# Fitting a minibinder to the mixed surface of a DUF433 protein

This site on a bacterial DUF433 domain-containing protein posed a familiar chemical problem: exposed hydrophobic side chains lay between arginine-bearing loops and acidic helices. A binder had to cover the greasy patch while leaving the nearby charges paired or solvated. All structures and outcomes below were inferred from computer predictions, not measured.

Target sequence: MIDWSSCSAVEQDPARVSGAWLFHGTRVPVAALFENLEDDASVHEFVDWFPGVTLTQARAVLEYAARSAMATA

Starting 76-residue minibinder: MFELIREMIEAIREAKDPDEAFRILTDAFRKLRKEKPSEKTKELLQKYFLKLNGAESVEEVREVLDEFEEELSELE

Folding the sequences together gives this model.
């Protein structure tokens, strides 16, 4: 499970979306980015379809996830 | 395309709170994107995505959806 607490592009609000990690300033779950990429969306297509999420935020999430994936136990 | 959007709207009308409404919206957008809608249709979807993102009550959600259906009918 990725710990998003050090990622500045996202936030967690207990009052919204059951405390899911969201792109900062939106109700868009971080998970939505990965789900759309899985369905062959580009990052540009994702931010186009989910207004409020910026390209910078989407790229920050991808970089954060990549760093997390490189970490080993 | 318009039939899928209307199905999304009806599902959102049944949401019990704004968070459920927005989850349905987000899930539907993933599917609608794959259908390659026209630019006018996509712009309409983006407009109401933003309005639903700002909705703080079920009543606001329903008001936004009423507006959405009106514009969708005009585009159709």
């Amino acid at each position: 499970m990725i710990d998003w607490s050090s990622c500045s592009a996202v936030e967690q609000d207990p009052a919204r979306v059951s405390g899911a990690w969201l792109f900062h300033g939106t109700r868009v779950p971080v998970a939505a980015l990965f789900e759309n990429l899985e369905d062959d969306a580009s990052v540009h297509e994702f931010v186009d379809w989910f207004p409020g999420v910026t390209l910078t935020q989407a790229r920050a999430v991808l970089e954060y996830a990549a760093r997390s994936a490189m970490a080993t136990a | 395309m318009f039939e899928l959007i209307r199905e999304m709207i009806e599902a959102i009308r049944e949401a019990k709170d704004p968070d459920e409404a927005f989850r349905i919206l987000t899930d539907a957008f993933r599917k609608l994107r794959k259908e390659k809608p026209s630019e006018k249709t996509k712009e309409l979807l983006q407009k109401y995505f933003l309005k639903l993102n700002g909705a703080e009550s079920v009543e606001e959600v329903r008001e936004v959806l009423d507006e959405f259906e009106e514009e969708l009918s005009e585009l159709e």

The binder presented its helices 2 and 3 to the target's Val28, Trp49, Phe50 and Pro51. Each mutant was made from the best design so far, called the parent sequence. Residues belong to the binder unless identified as the target's.

## The hydrophobic patch and its rim

The first mutant put tryptophan in place of Phe29 and tyrosine in place of Lys34, both on helix 2. Phe29 had rested on target Trp49 and Phe50, while Lys34 formed a salt bridge with target Asp39. In simulations of the complex, this mutant was predicted to bind less favorably than the starting sequence. Trp29 kept the packing and added a hydrogen bond to the backbone of target Trp49, but Tyr34 found no lasting partner. Either the added bulk or the lost contact could have been responsible.

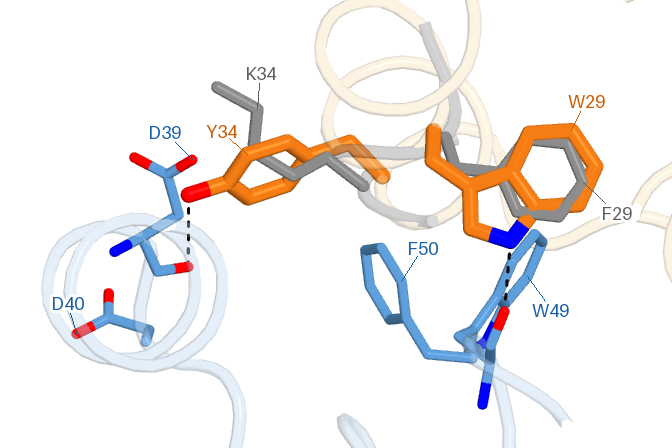
Tryptophan in place of Phe29 and tyrosine in place of Lys34, with old side chains gray, new ones orange, and target Asp39, Trp49 and Phe50 blue. In every panel, a dashed line is a polar contact in that particular model; a bond that most other predictions lack is treated as absent in the text.

Next came glutamine in place of Arg23, which had no stable contact from helix 2, and aspartate in place of Asn53, which hydrogen-bonded to target Arg27 from helix 3. Their predicted effect was to improve binding, and this became the parent sequence. Gln23 lay against target Val17 and Pro29 and bonded to the backbone of target Arg27. Asp53 kept the existing bonds and also touched target Thr26. Both mutations made the binder more negative, which may have suited the target's arginine-bearing loops.

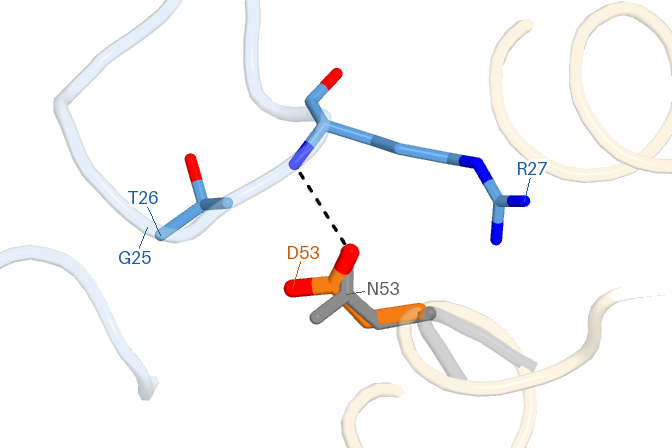
Aspartate in place of Asn53, beside target Gly25, Thr26 and Arg27.

Glutamine in place of Arg33 was paired with methionine in place of Pro37, in the loop after helix 2. Both old residues touched target Trp49, and Arg33 also met target Ala41 and hydrogen-bonded to target Asn36. If these were introduced, binding was predicted to weaken. The contacts with target Trp49 and Asn36 survived, but that with target Ala41 did not. Removing a positive charge beside an acidic surface was one plausible cost, and loosening the loop was another.

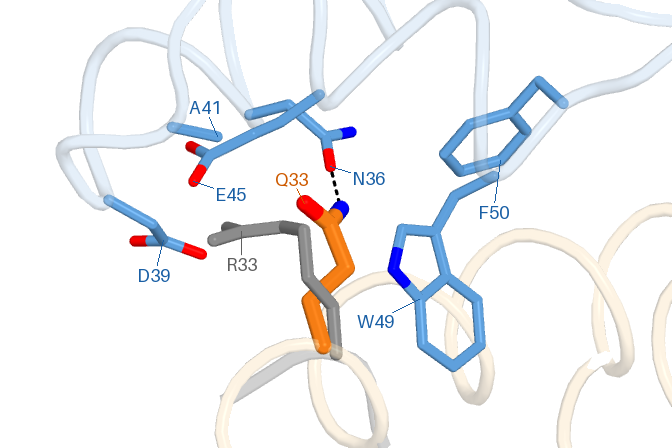
Glutamine in place of Arg33, near target Asn36, Ala41, Glu45 and Trp49.

On helix 2, isoleucine went in place of Thr26 and valine in place of Phe29. Both old residues lay against target Phe50, and Phe29 also against target Trp49. The modelled complex was far more favorable, and both mutations were carried forward. Ile26 spread across target Val28, Pro29 and Phe50, while Val29 kept the ring's partners. Trading a hydroxyl for hydrocarbon probably suited this patch, although the smaller residue at 29 may also have helped the helix settle.

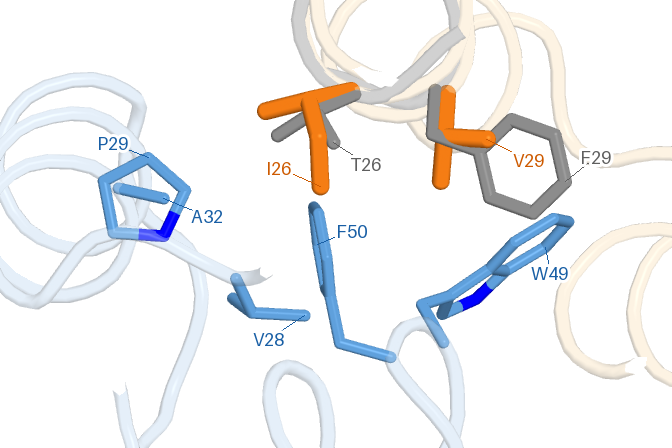
Isoleucine in place of Thr26 and valine in place of Phe29, facing target Val28, Pro29, Trp49 and Phe50.

Helix 3 then received arginine in place of Phe49 and methionine in place of Leu52. Phe49 had covered target Val28, Phe50 and Pro51, and the Leu52 backbone bonded to target Arg27. What this did to predicted binding was reduce it sharply. Met52 preserved the backbone bond, but Arg49 let go of target Val28. Its new hydrogen bond to the backbone of target Pro51 probably could not repay the cost of placing a charge against nonpolar groups.

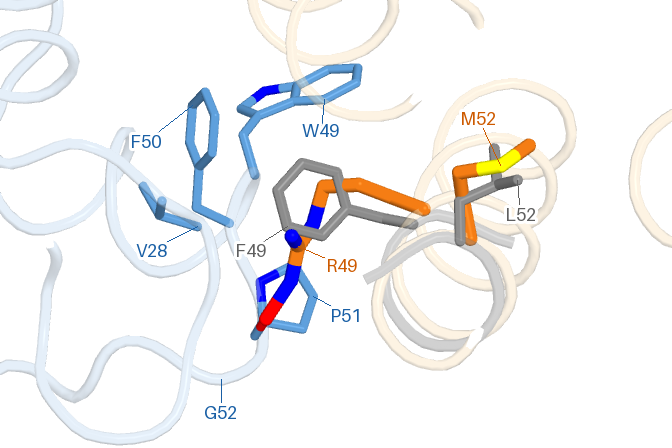
Arginine in place of Phe49 and methionine in place of Leu52, with target Val28, Phe50 and Pro51.

## Around target Arg27, and positions farther out

Another mutant had alanine in place of Phe22, which leaned on target Arg27 and Val28 from helix 2, and isoleucine in place of Thr41, a helix 3 residue without a steady partner. With these introduced, binding was expected to improve, and both joined the parent sequence. Ala22 touched only target Arg27, and Ile41 stayed out of contact, so the contacts did not explain the gain. Relief of crowding or more stable helices were possibilities.

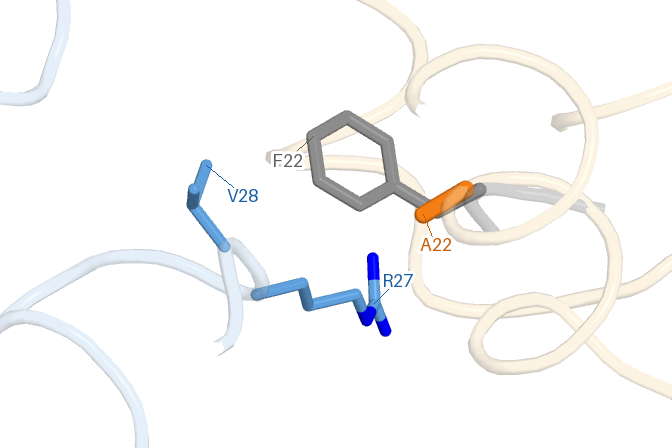
Alanine in place of Phe22, next to target Arg27 and Val28.

Lysine in place of Glu56, in a loop, came with histidine in place of Arg62, on helix 4. Neither old residue consistently touched the target in the parent sequence, although Glu56 had originally paired with target Arg16 and Arg27. In simulations, the mutant was predicted to bind about as favorably as the parent sequence, which was retained. The new residues made no lasting contact either, which likely explained the tolerance for a charge reversal.

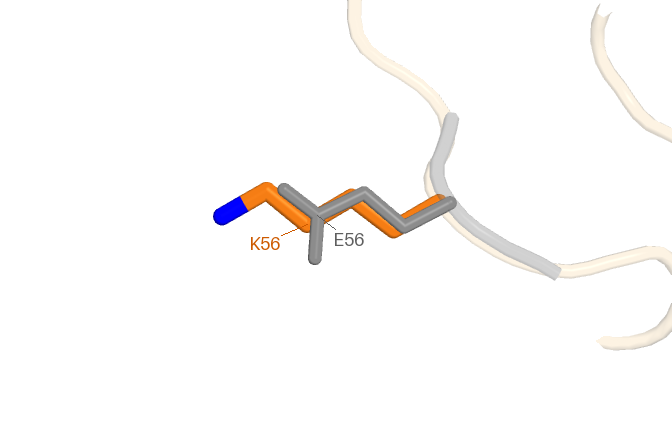
Lysine in place of Glu56, with no target residue close enough to draw.

Glutamine in place of Ala22 was combined with alanine in place of Arg33. Ala22 touched target Arg27. Arg33 by now formed a salt bridge with target Glu45, bonded to the backbone of target Asp39, and lay along target Ala41 and Trp49. The computed effect was to reduce binding. Gln22 gained no partner, and Ala33 reached only target Trp49. This again suggested a role for arginine at the acidic rim, though bulk at 22 could have contributed.

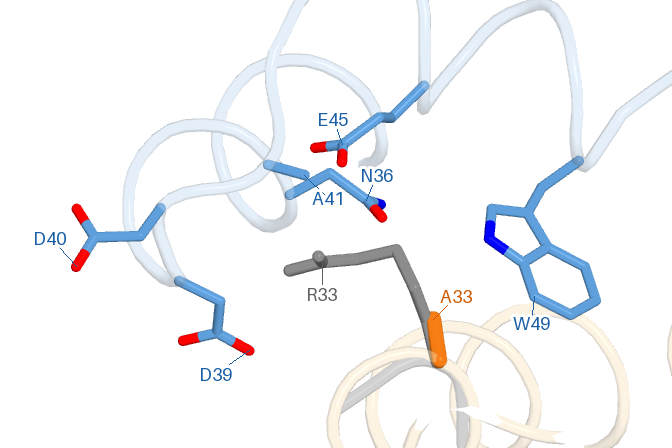
Alanine in place of Arg33, near target Asp39, Ala41, Glu45 and Trp49.

Tyrosine in place of Asp53 and valine in place of Ala55 altered the end of helix 3 and the following loop. Both old residues hydrogen-bonded to target Arg27, and Asp53 also touched target Thr26. If both were introduced, binding was predicted to weaken greatly. Their backbones still held target Arg27, but Tyr53 now lay on target Val28 and Phe50, and Gln23 lost its hold on target Arg27 and Pro29. The ring may have intruded on an already occupied patch and shifted the binder.

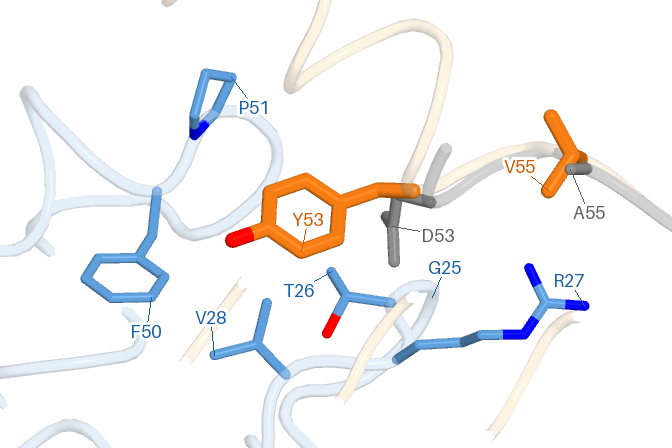
Tyrosine in place of Asp53 and valine in place of Ala55, with target Thr26, Arg27, Val28 and Phe50.

Helix 4 took isoleucine in place of both Val58 and Val64, neither of which engaged the target. Modelled binding was about as favorable as before, and the parent sequence stood. The isoleucines also stayed off the interface. The Leu52 backbone bond to target Arg27 disappeared, suggesting that it was dispensable.

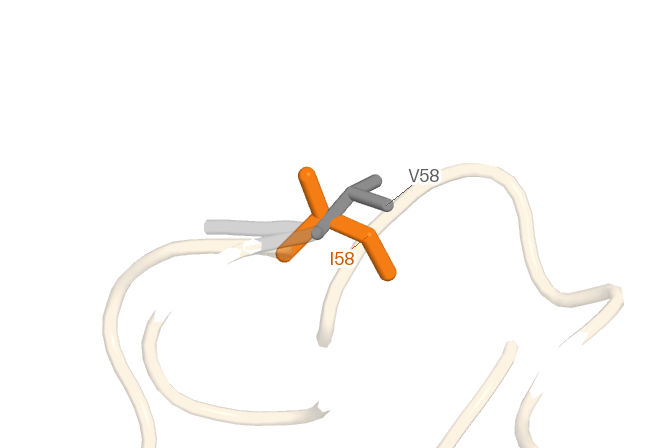
Isoleucine in place of Val58, with no target residue within drawing range.

## The charged flanks and neighboring packing

Glutamine in place of Arg30 accompanied threonine in place of Leu45. From helix 2, Arg30 had stretched along target Glu35 and Asn36 to pair with target Asp39, while Leu45 on helix 3 rested on target Trp49. What the pair did to modelled binding was reduce it. Gln30 hydrogen-bonded to target Asp39 and the backbone of target Glu35, and Thr45 still met the tryptophan. Neutral bonds may have been a poor substitute for the salt bridge, or threonine a poorer cover for the ring.

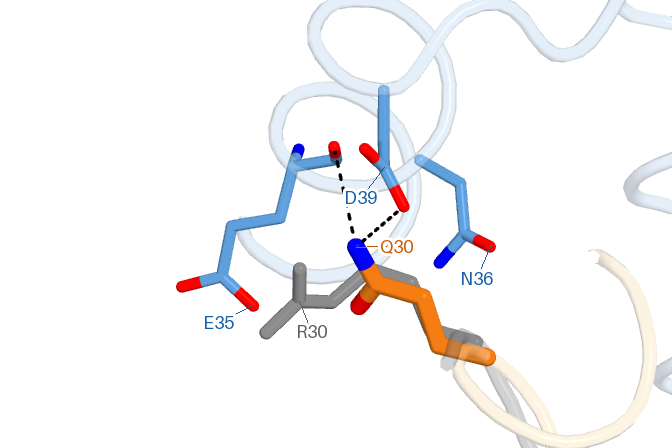
Glutamine in place of Arg30, facing target Glu35, Asn36 and Asp39.

Next were lysine in place of Asp19 and tyrosine in place of Ile26, both on helix 2. Asp19 had paired with target Arg27, touched target Arg16 and bonded to the backbone of target Val17, while Ile26 covered target Val28 and Phe50. With these mutations, binding was expected to weaken severely. Lys19 turned to target Asp13, and Tyr26 extended to target Arg27 and Pro29, while Gln23 lost its contacts. Charge repulsion and crowding by the ring were both plausible causes.

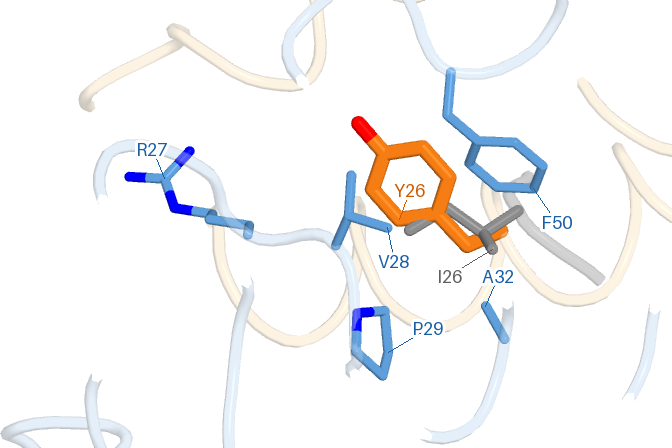
Tyrosine in place of Ile26, among target Arg27, Val28, Pro29 and Phe50.

Proline in place of Ala22 and arginine in place of Leu52 changed residues that both contacted target Arg27. In simulations, this mutant was predicted to bind far less favorably than the parent sequence. Pro22 moved onto target Val17 and Pro29, Arg52 brought a positive charge near target Arg27, and the Asp19 salt bridge vanished. Proline lacks the amide hydrogen used in helical bonding, so distortion may have compounded the repulsion.

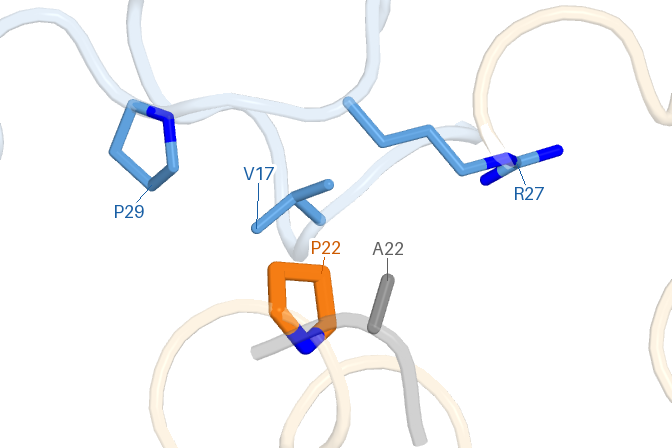
Proline in place of Ala22, beside target Val17, Arg27 and Pro29.

Lysine went in place of Leu45, the neighbor of target Trp49, and glutamate in place of Phe49, which spanned target Val28, Phe50 and Pro51. The predicted effect was a large reduction in binding. Lys45 stayed on the tryptophan and bonded to its backbone, but Glu49 retained only target Pro51. Mutants with either charge at 49 had now fared badly, pointing to a need for nonpolar coverage, though neither mutation was tested alone.

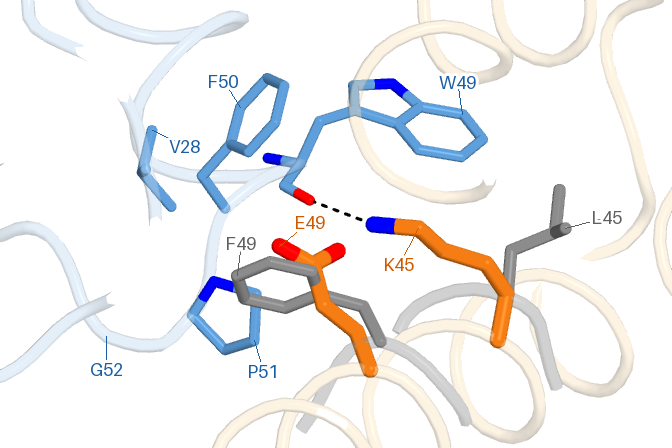
Glutamate in place of Phe49 and lysine in place of Leu45, with target Val28, Trp49, Phe50 and Pro51.

Arginine in place of Ala22, beside target Arg27, was tried with methionine in place of Leu45, on target Trp49. If these were introduced, computed binding would fall steeply. Met45 preserved the packing, whereas Arg22 pressed its charge against target Arg27. That repulsion seemed a likelier cause than the conservative change at 45.

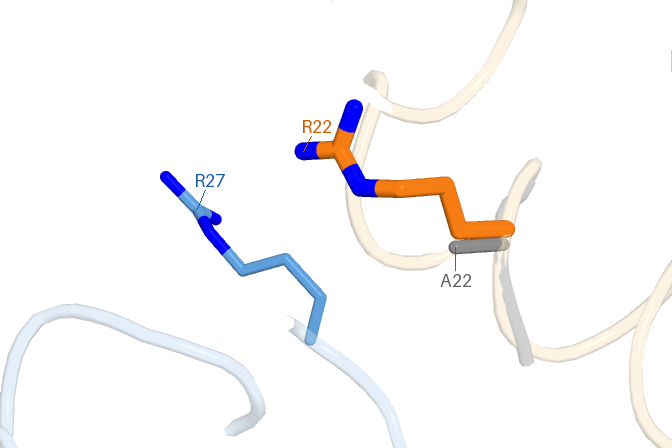
Arginine in place of Ala22, next to target Arg27.

Histidine in place of Asp19, the salt-bridge partner of target Arg27, came with glutamine in place of Leu50, which touched target Pro51 from helix 3. The modelled complex was much less favorable than that of the parent sequence. His19 still lay against target Arg16 and Val17 and hydrogen-bonded to target Arg27, but the ion pair was gone. As with lysine here, losing the carboxylate probably mattered, although Gln50 also put a more polar group on target Pro51.

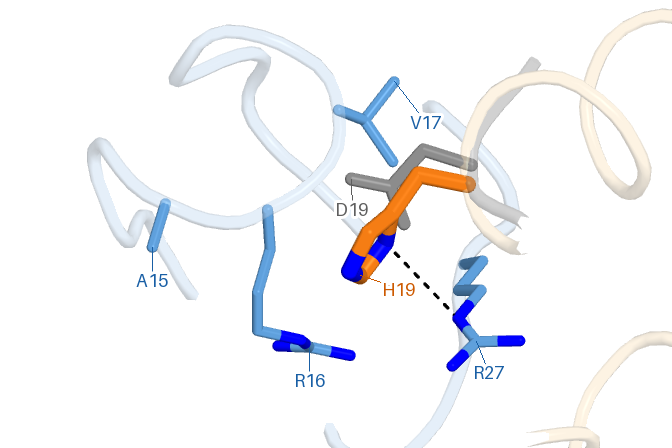
Histidine in place of Asp19, near target Arg16, Val17 and Arg27.

## Helix 2 opposite target Trp49 and Phe50

Leucine in place of Val29 was paired with isoleucine in place of Leu52. Val29 sat on target Trp49 and Phe50, and the Leu52 backbone bonded to target Arg27. What this did to predicted binding was essentially nothing, so the parent sequence stayed. Leu29 kept the same aromatic partners, and Ile52 only grazed target Arg27. The salt bridge from Arg33 to target Glu45 also lapsed, suggesting that this particular pairing was not essential.

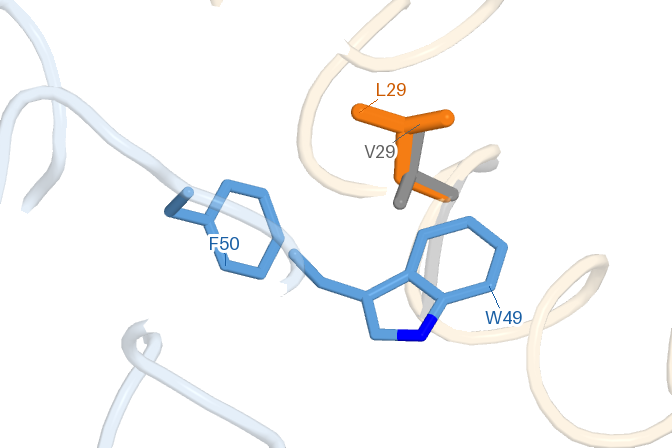
Leucine in place of Val29, against target Trp49 and Phe50.

Isoleucine in place of Val29, on the same aromatic rings, came with histidine in place of Lys34, which paired with target Asp39. With both introduced, binding was expected to stay about the same, and neither was kept. Ile29 retained valine's partners, while His34 touched target Asp39 and bonded to its backbone, perhaps offsetting the lost salt bridge.

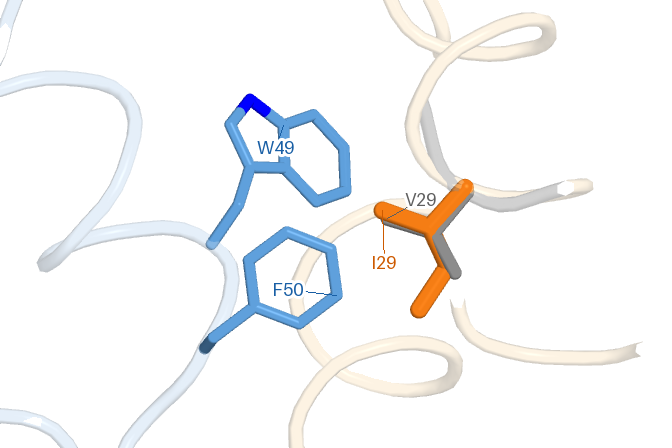
Isoleucine in place of Val29, against target Trp49 and Phe50.

## The interface as a whole

The best design had alanine in place of Phe22, glutamine in place of Arg23, isoleucine in place of Thr26 and Thr41, valine in place of Phe29, and aspartate in place of Asn53. It was predicted to bind far better than the start, with a confidently modelled interface.

Its sequence: MFELIREMIEAIREAKDPDEAAQILIDAVRKLRKEKPSEKIKELLQKYFLKLDGAESVEEVREVLDEFEEELSELE

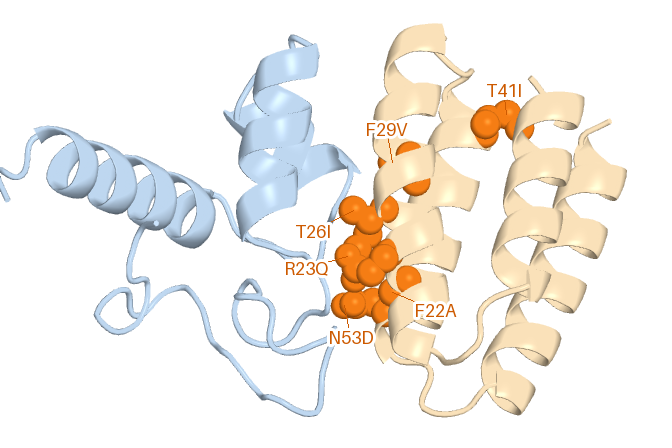
The final complex, with the target pale blue, the binder pale orange, and side chains that differ from the start as orange spheres.

Because mutations came in pairs, preferences at single positions remained inferences. Over the target's hydrophobic patch, the predictions favored a nonpolar face: isoleucine at 26, phenylalanine at 49, leucines at 45 and 50, and valine, leucine or isoleucine at 29. Around target Arg27, they favored aspartates at 19 and 53, a small alanine at 22, and glutamine at 23 to bond with the target's backbone. At the acidic rim they favored arginines at 30 and 33, with lysine or histidine tolerated at 34.

The predictions argued against charge at 49, positive residues at 19, 22 or 52, proline at 22, and bulky rings at 26, 29 or 53. Extra contacts did not rescue mutants that gave up the Asp19 salt bridge, the Gln23 hydrogen bond or the nonpolar cover of Phe49.